# Designing a nanobody against a DUF2218 protein

The target is a DUF2218 domain-containing protein from Pseudomonadaceae.

Target sequence: MLTTYATLDTSEAHRLIKRLCAHWSHKLTVEAEDGLGRIDFGESRCLLTADTERLHIKLDCPDEAASGRMQQVVFDHLKRMAKAELAEPLWSSSNVE

Starting nanobody, numbered sequentially along the chain: QVQLVETGGGLVQPGGSLKLSCAASGSTSRIVLVGWYRQAPGKQRELVATMFLSGRAVSEDSVKGRFTISRDNAKNTVYLQMNSLKPEDTAVYYCNAITRSNLRFDYWGQGTQVTVSS

In silico complex, binder last:
Amino acid sequence: MLTTYATLDTSEAHRLIKRLCAHWSHKLTVEAEDGLGRIDFGESRCLLTADTERLHIKLDCPDEAASGRMQQVVFDHLKRMAKAELAEPLWSSSNVE
Amino acid sequence: QVQLVETGGGLVQPGGSLKLSCAASGSTSRIVLVGWYRQAPGKQRELVATMFLSGRAVSEDSVKGRFTISRDNAKNTVYLQMNSLKPEDTAVYYCNAITRSNLRFDYWGQGTQVTVSS
């Protein structure tokens, strides 16, 4: 399983987590709390956390091809849901403070 | 800086039980999210179980019904109870946690070895 991380600069992080989790809640196992979201895509999993100015994304995927697909799926949905434009994320295999 | 330390690994016979502990040091901040992962020889690391702040716990299909994640907030410690162990559970087990004070950074422990063998 490959773990990848991205951080998006946004003031909408809490709203985006709620919207993204609600989007899949009728099809998938989704757990959401204020500022935290987890979406189970089956073989892949997405963790979302929020602070005031950032949205943090952690993806666990079975292989590199699945990672690429899920990175694009998650960002495309967030981009459509955001009121302000989101910059393209830099995906990394390690978390950075 | 937060450091996670896993303990409780060891050698156990098939059908046996172990309880792993993950303790945070260097932080007064509460653990918000915890995951247990494992990596068997020659395989990629896989998620085993997750617990949210609410106490909601999710175990993956490969260990469902056998492994239980729990926490003791007073000790800032998370546990993985492993029952009905099988040789295929042999792996290094890692805990992974996010704290309330630093939601953008997850911490990894060094791992503890679990070996299930006759």

Every structure and change in binding described here is predicted, not measured.

## 1. F to N at position 105

In the binder's CDR3 loop, F105 rests against target N95, V96 and E97. Which should bind more tightly, the asparagine mutant or the starting design?

The starting design is predicted to. The mutant cannot be placed reliably on the target, which suggests that the ring helps hold this arrangement together.

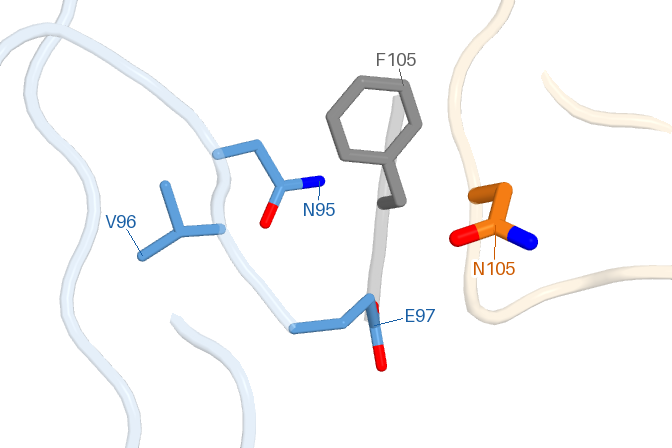
F to N at position 105, with the old side chain gray, the new one orange, and target N95, V96 and E97 blue. The close-ups each come from a single predicted structure, whose polar contacts are dashed; a bond that most other predictions lack is treated as absent in the text.

## 2. F to Q at position 52

F52, in CDR2, lies against target E31 and R38. Should glutamine here bind worse?

No, predicted binding is about the same, and we keep phenylalanine. Glutamine retains only the E31 contact. Gains elsewhere, including a hydrogen bond from binder L53's backbone to target E31, may offset losses such as binder R56's salt bridge.

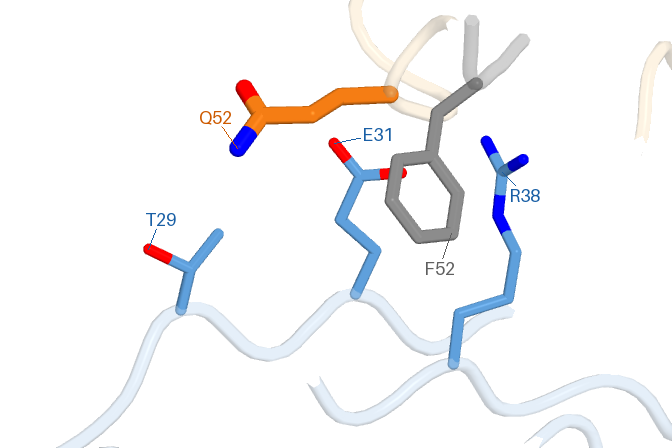
F to Q at position 52 near target T29, E31 and R38, with the old binder laid onto the new pose.

## 3. F to D at position 52, R to Y at position 56

In CDR2, F52 touches target E31 and R38, while R56 forms a salt bridge with E31. What affinity change do we expect from replacing both?

A large predicted decrease, with no dependable pose. Adding an acid and removing a base near E31 could cause repulsion, but we cannot blame either mutation alone.

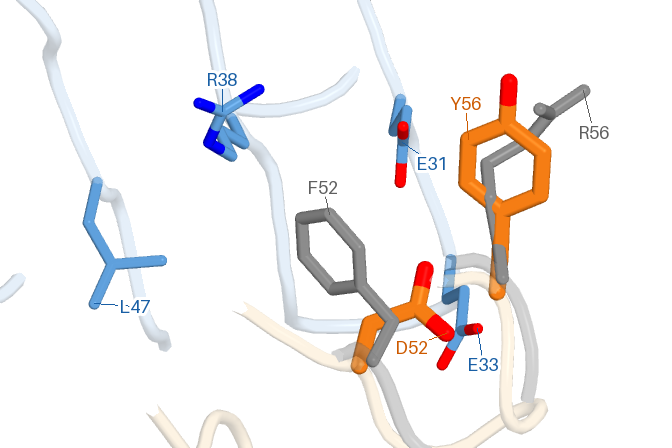
F to D at position 52 and R to Y at position 56, laid onto the earlier pose near target E31, E33 and R38.

## 4. Y to F at position 107

CDR3's Y107 hydrogen-bonds to target E97. Is removing its hydroxyl a good idea or a bad one?

Neither, really: predicted binding holds steady, and tyrosine stays. Phenylalanine makes no lasting contact, so that bond probably contributes little.

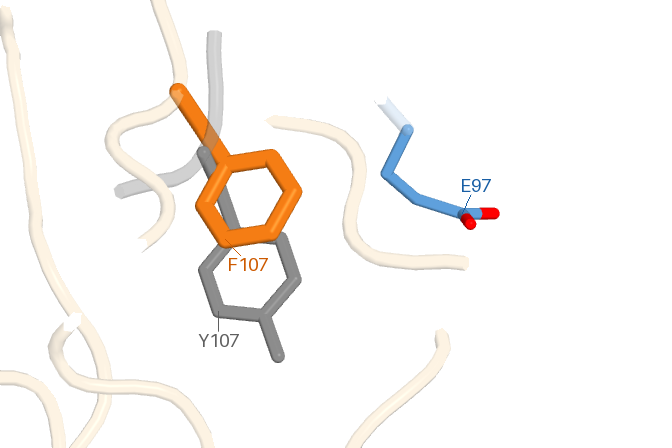
Y to F at position 107 beside target E97.

## 5. D to M at position 106

CDR3's D106 forms a salt bridge with target K58 and hydrogen bonds with target Y5 and N95. Which should hold tighter, the methionine mutant or the best design so far?

The prediction favors the best design so far, still our starting sequence. The mutant's pose is uncertain, plausibly because uncharged methionine cannot replace those polar interactions.

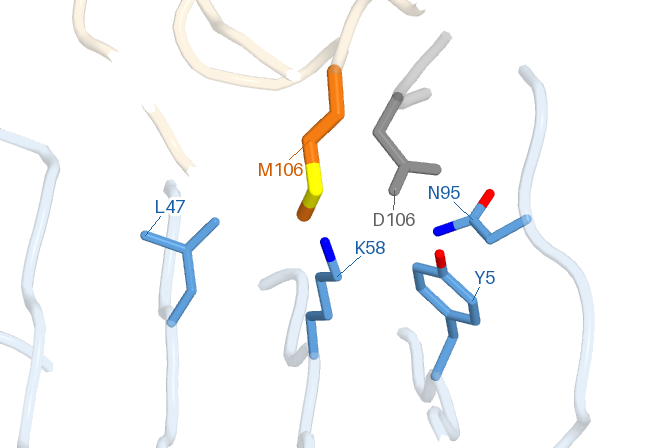
D to M at position 106 among target Y5, L47, K58 and N95.

## 6. R to L at position 56

CDR2's R56 pairs its charge with target E31. Should leucine weaken binding?

No, the two are predicted to be about equal, and arginine stays. Leucine only grazes E31, and some CDR3 contacts disappear. The salt bridge looks dispensable.

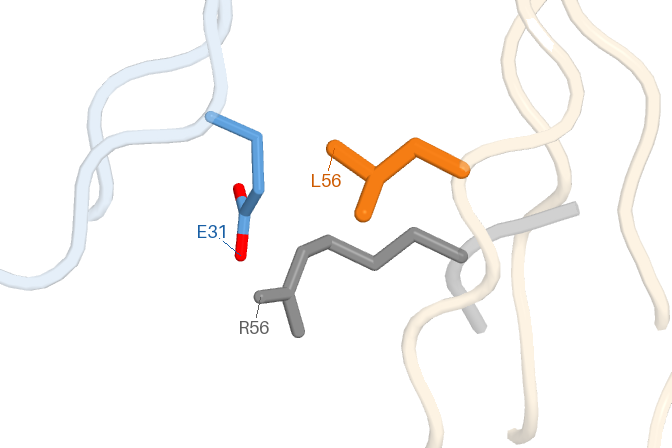
R to L at position 56 beside target E31.

## 7. R to T at position 104

CDR3's R104 touches target H56 and E97 but sits near the target's similarly charged R54. How is affinity expected to change with threonine?

Hardly at all, so we keep arginine. Threonine retains H56, and relief from repulsion may balance the lost E97 contact, though contacts also change elsewhere.

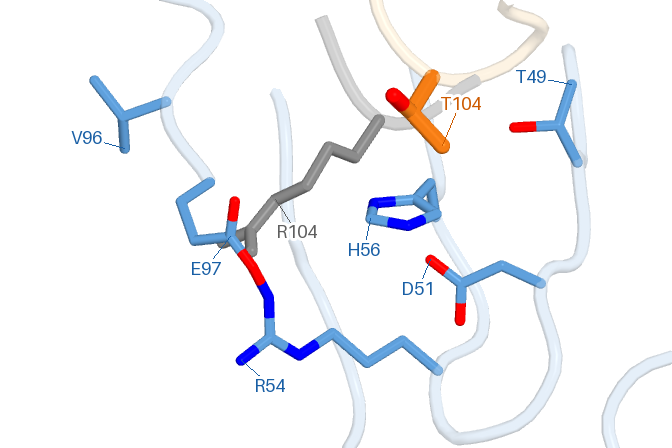
R to T at position 104 near target R54, H56 and E97.

## 8. V to T at position 32

V32, in CDR1, just brushes target L36. Threonine has nearly the same shape: good idea or bad?

Bad: predicted binding drops, and no reliable pose emerges. A hydroxyl in place of a methyl may be unwelcome beside the target's hydrophobic leucine.

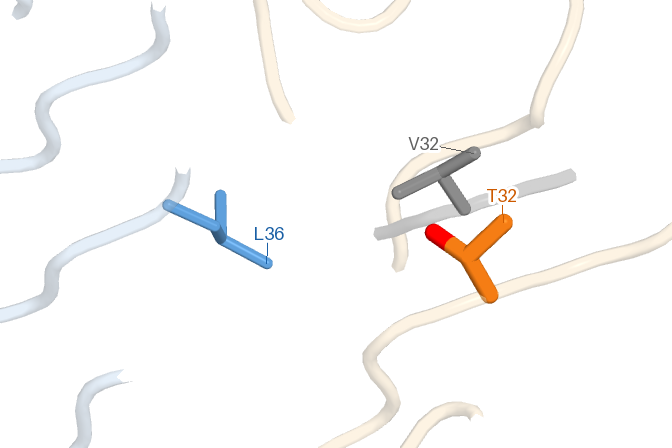
V to T at position 32 beside target L36.

## 9. F to H at position 52, L to Y at position 103

CDR2's F52 meets target E31 and R38, and the backbone of CDR3's L103 hydrogen-bonds to target T49. Which should bind better, this double mutant or the best design so far?

The best design so far, by prediction. Without a trustworthy pose or either mutation tested alone, the cause remains open.

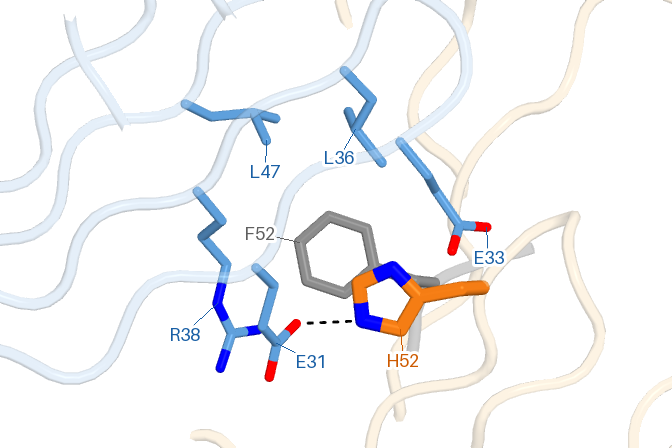
F to H at position 52 near target E31, E33, L36 and R38.

## 10. S to G at position 101, N to R at position 102

In CDR3, S101 has no stable partner, while N102 hydrogen-bonds to target E97. Should changing both make binding worse?

No, it is predicted to improve, and we carry both forward. The pose shifts: G101 lightly touches target D51 and H56, and R102 lies against target R54 despite their like charges. Binder F105 gains target Y5, H56 and K58, while some contacts outside CDR3 disappear. Glycine's flexibility may let the loop resettle, but the credit belongs to the pair.

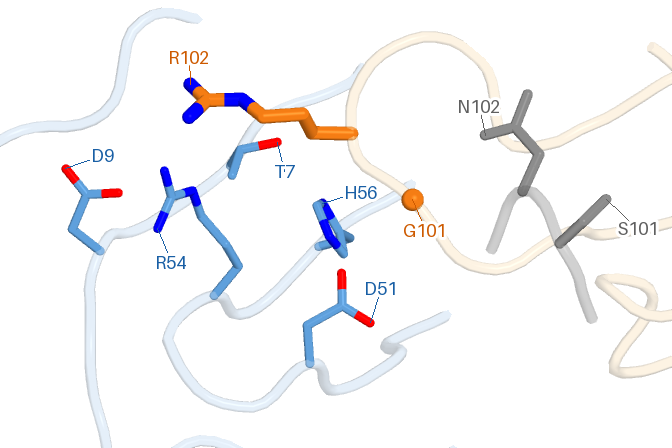
S to G at position 101 and N to R at position 102 near target D51, R54 and H56, with the old binder laid onto the new pose.

## 11. L to R at position 53

CDR2's L53 scarcely reaches target E33. What affinity change do we expect from arginine?

A predicted increase, so we adopt it. Arginine also scarcely reaches E33, leaving the gain unexplained by contacts. Longer-range attraction to this acidic patch is one possibility.

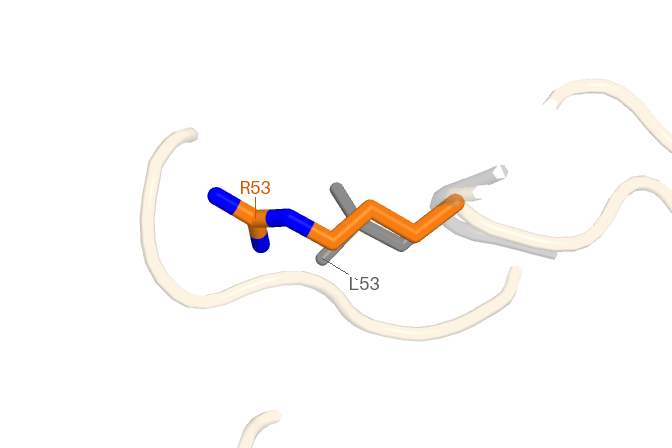
L to R at position 53, with no target residue close enough to draw.

## 12. D to E at position 106

In the current pose, CDR3's D106 touches target K58 and forms a salt bridge with it. Is a longer acid a good idea or a bad one?

Good: predicted affinity rises, and glutamate is kept. It preserves the salt bridge and adds a hydrogen bond to target Y5. Its extra methylene probably lets it reach both partners, with the charge that methionine lacks.

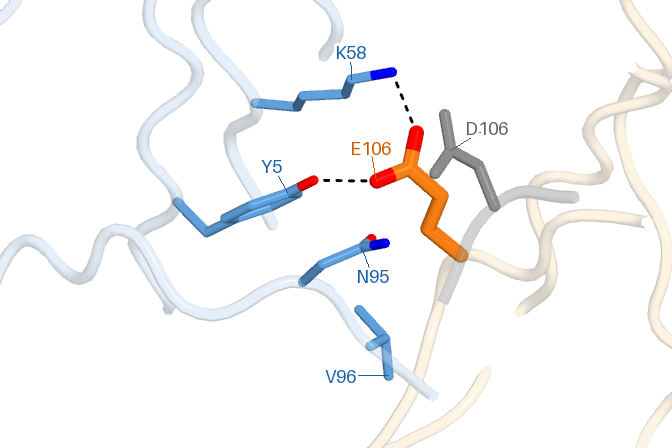
D to E at position 106 near target Y5, K58 and N95.

## 13. N to Q at position 96

CDR3's N96 now makes no consistent target contact. Which should bind more tightly, the glutamine mutant or the best design so far?

The best design so far keeps its predicted lead. Glutamine merely skims target K58, and binder R56 loses touch with target E33. The extra length may disturb the loop's base.

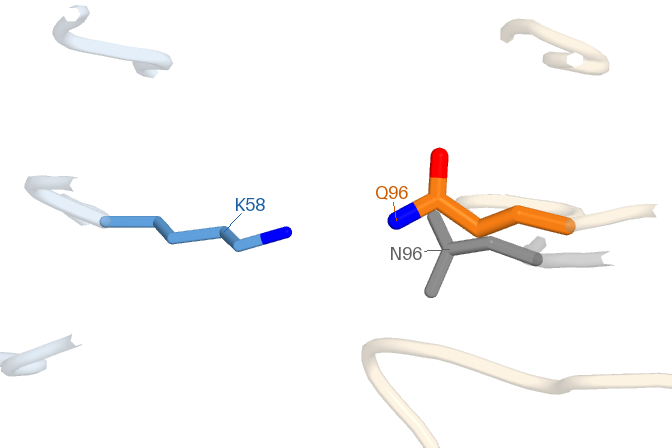
N to Q at position 96 beside target K58.

## 14. V to L at position 32

CDR1's V32 now sits against target L36. Should the larger leucine bind worse?

No, it is predicted to bind far better, and we keep it. Leucine touches both L36 and target T49, and binder R102 gains a backbone hydrogen bond to target R54. Better filling of this space apparently outweighs contacts lost by binder L33 and R56.

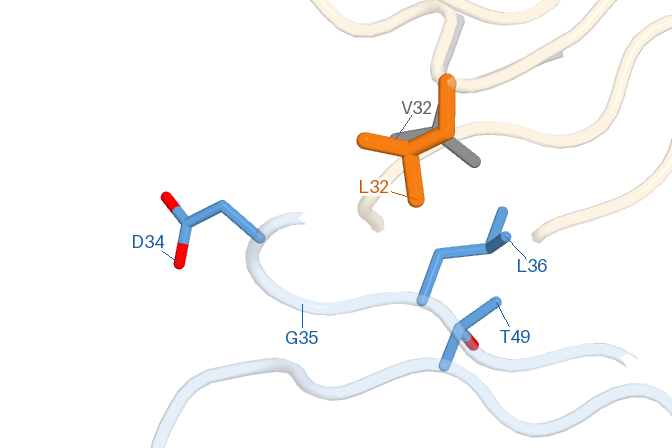
V to L at position 32 near target G35, L36 and T49.

## 15. R to W at position 53

CDR2's R53 makes only glancing contact with target E33. What is the expected effect of tryptophan on affinity?

A decrease, so arginine stays. Tryptophan's contact is equally faint, and binder R102 even gains a hydrogen bond to target T52's backbone. Contacts do not explain the loss, though charge or ring bulk might.

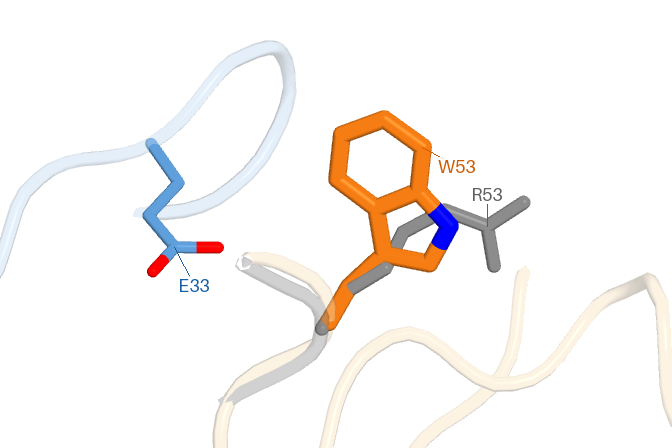
R to W at position 53 beside target E33.

## 16. F to N at position 105

CDR3's F105 now nestles among target Y5, H56, K58 and N95. In this setting, is asparagine a good idea or a bad one?

Neither: predicted binding holds steady, and phenylalanine stays. Asparagine touches H56 and hydrogen-bonds to target T49 and N95, while the binder backbone at 105 and 106 also bonds to N95. These bonds seem to replace the ring's packing. The same mutation hurts the starting design, so a verdict can change with its surroundings.

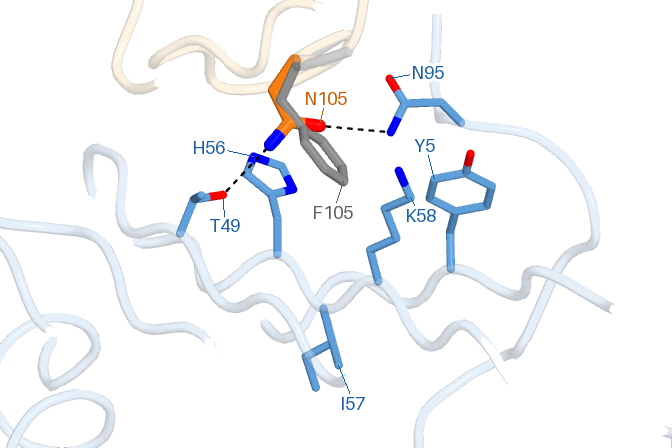
F to N at position 105 among target Y5, T49, H56, K58 and N95.

## 17. L to I at position 32

CDR1's L32 fits against target L36 and T49. Which isomer should bind more tightly, leucine or isoleucine?

Leucine, by a wide predicted margin, so it stays. Isoleucine touches the same partners, but binder R56 and R102 lose their packing against target E31 and R54, respectively. Branching next to the backbone, shared with valine and threonine, probably fits poorly here.

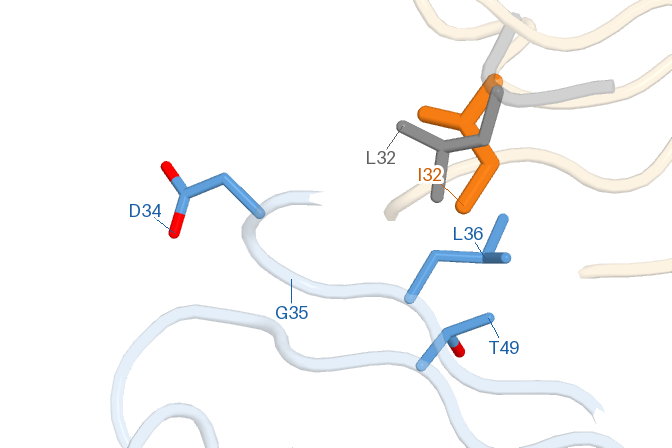
L to I at position 32 near target G35, L36 and T49.

## 18. R to Y at position 53

CDR2's R53 still only brushes target E33. Should tyrosine bind worse?

Yes, far worse in the prediction, and we keep arginine. Tyrosine also brushes E33, but backbone hydrogen bonds vanish from binder S54 to target E33 and from binder G101 to target D51. As with tryptophan, a bulky ring seems ill suited here.

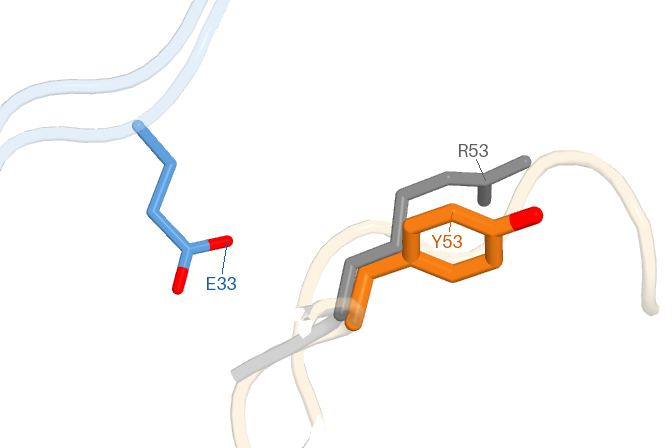
R to Y at position 53 beside target E33.

## 19. R to N at position 53, F to T at position 105

CDR2's R53 grazes target E33, while CDR3's F105 contacts target Y5, H56, K58 and N95. What affinity change do we expect from replacing both?

None to speak of is predicted, so neither is adopted. N53 still grazes E33, while T105 touches H56 and hydrogen-bonds to N95. Polar bonds may again stand in for the ring, and charge at 53 may be optional, though the two mutations could mask each other.

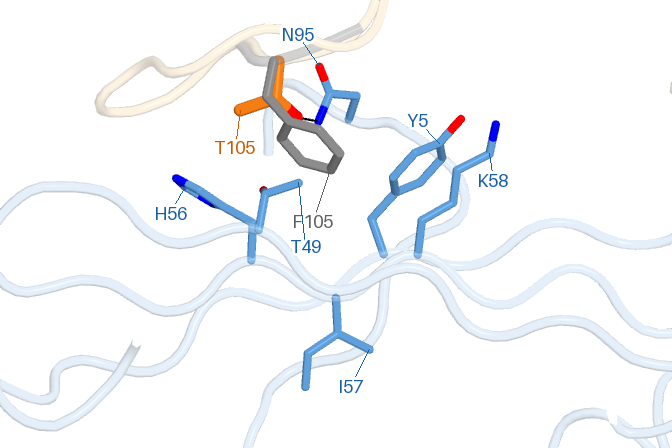
F to T at position 105 among target Y5, H56, K58 and N95.

## What this target wants from a binder

The best design overall is: QVQLVETGGGLVQPGGSLKLSCAASGSTSRILLVGWYRQAPGKQRELVATMFRSGRAVSEDSVKGRFTISRDNAKNTVYLQMNSLKPEDTAVYYCNAITRGRLRFEYWGQGTQVTVSS

It carries V to L at position 32, L to R at position 53, S to G at position 101, N to R at position 102, and D to E at position 106. It is predicted to bind far better than the start, with a confidently modelled interface lying mostly across the target's strands.

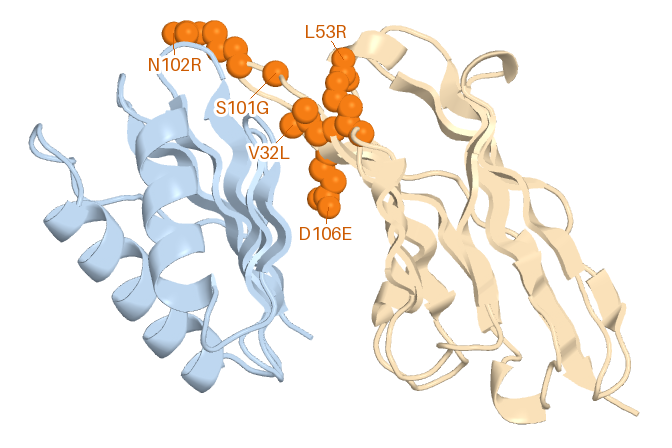
The final complex, with the target pale blue, the binder pale orange and the changed side chains as orange spheres.

In CDR1, the predictions favor leucine at 32, against target L36 and T49. In CDR3, they favor an acid at 106, preferably glutamate, reaching target K58 and Y5. They also favor G101 and R102 together, whose backbones bond to the target around D51, R54 and H56. In that pose, position 105 accepts either an aromatic ring or a small hydrogen-bonding side chain.

CDR2 faces the target's acidic E31 and E33. The predictions prefer arginine at 53 to leucine or the aromatics tried, despite little direct contact. Binder positions 52, 56, 104 and 107 each tolerate the single mutation tested in the starting design, although both double mutants involving 52 fare worse.

The predictions argue against side chains branched next to the backbone at 32, large rings at 53, glutamine at 96, and trading the acid at 106 for methionine.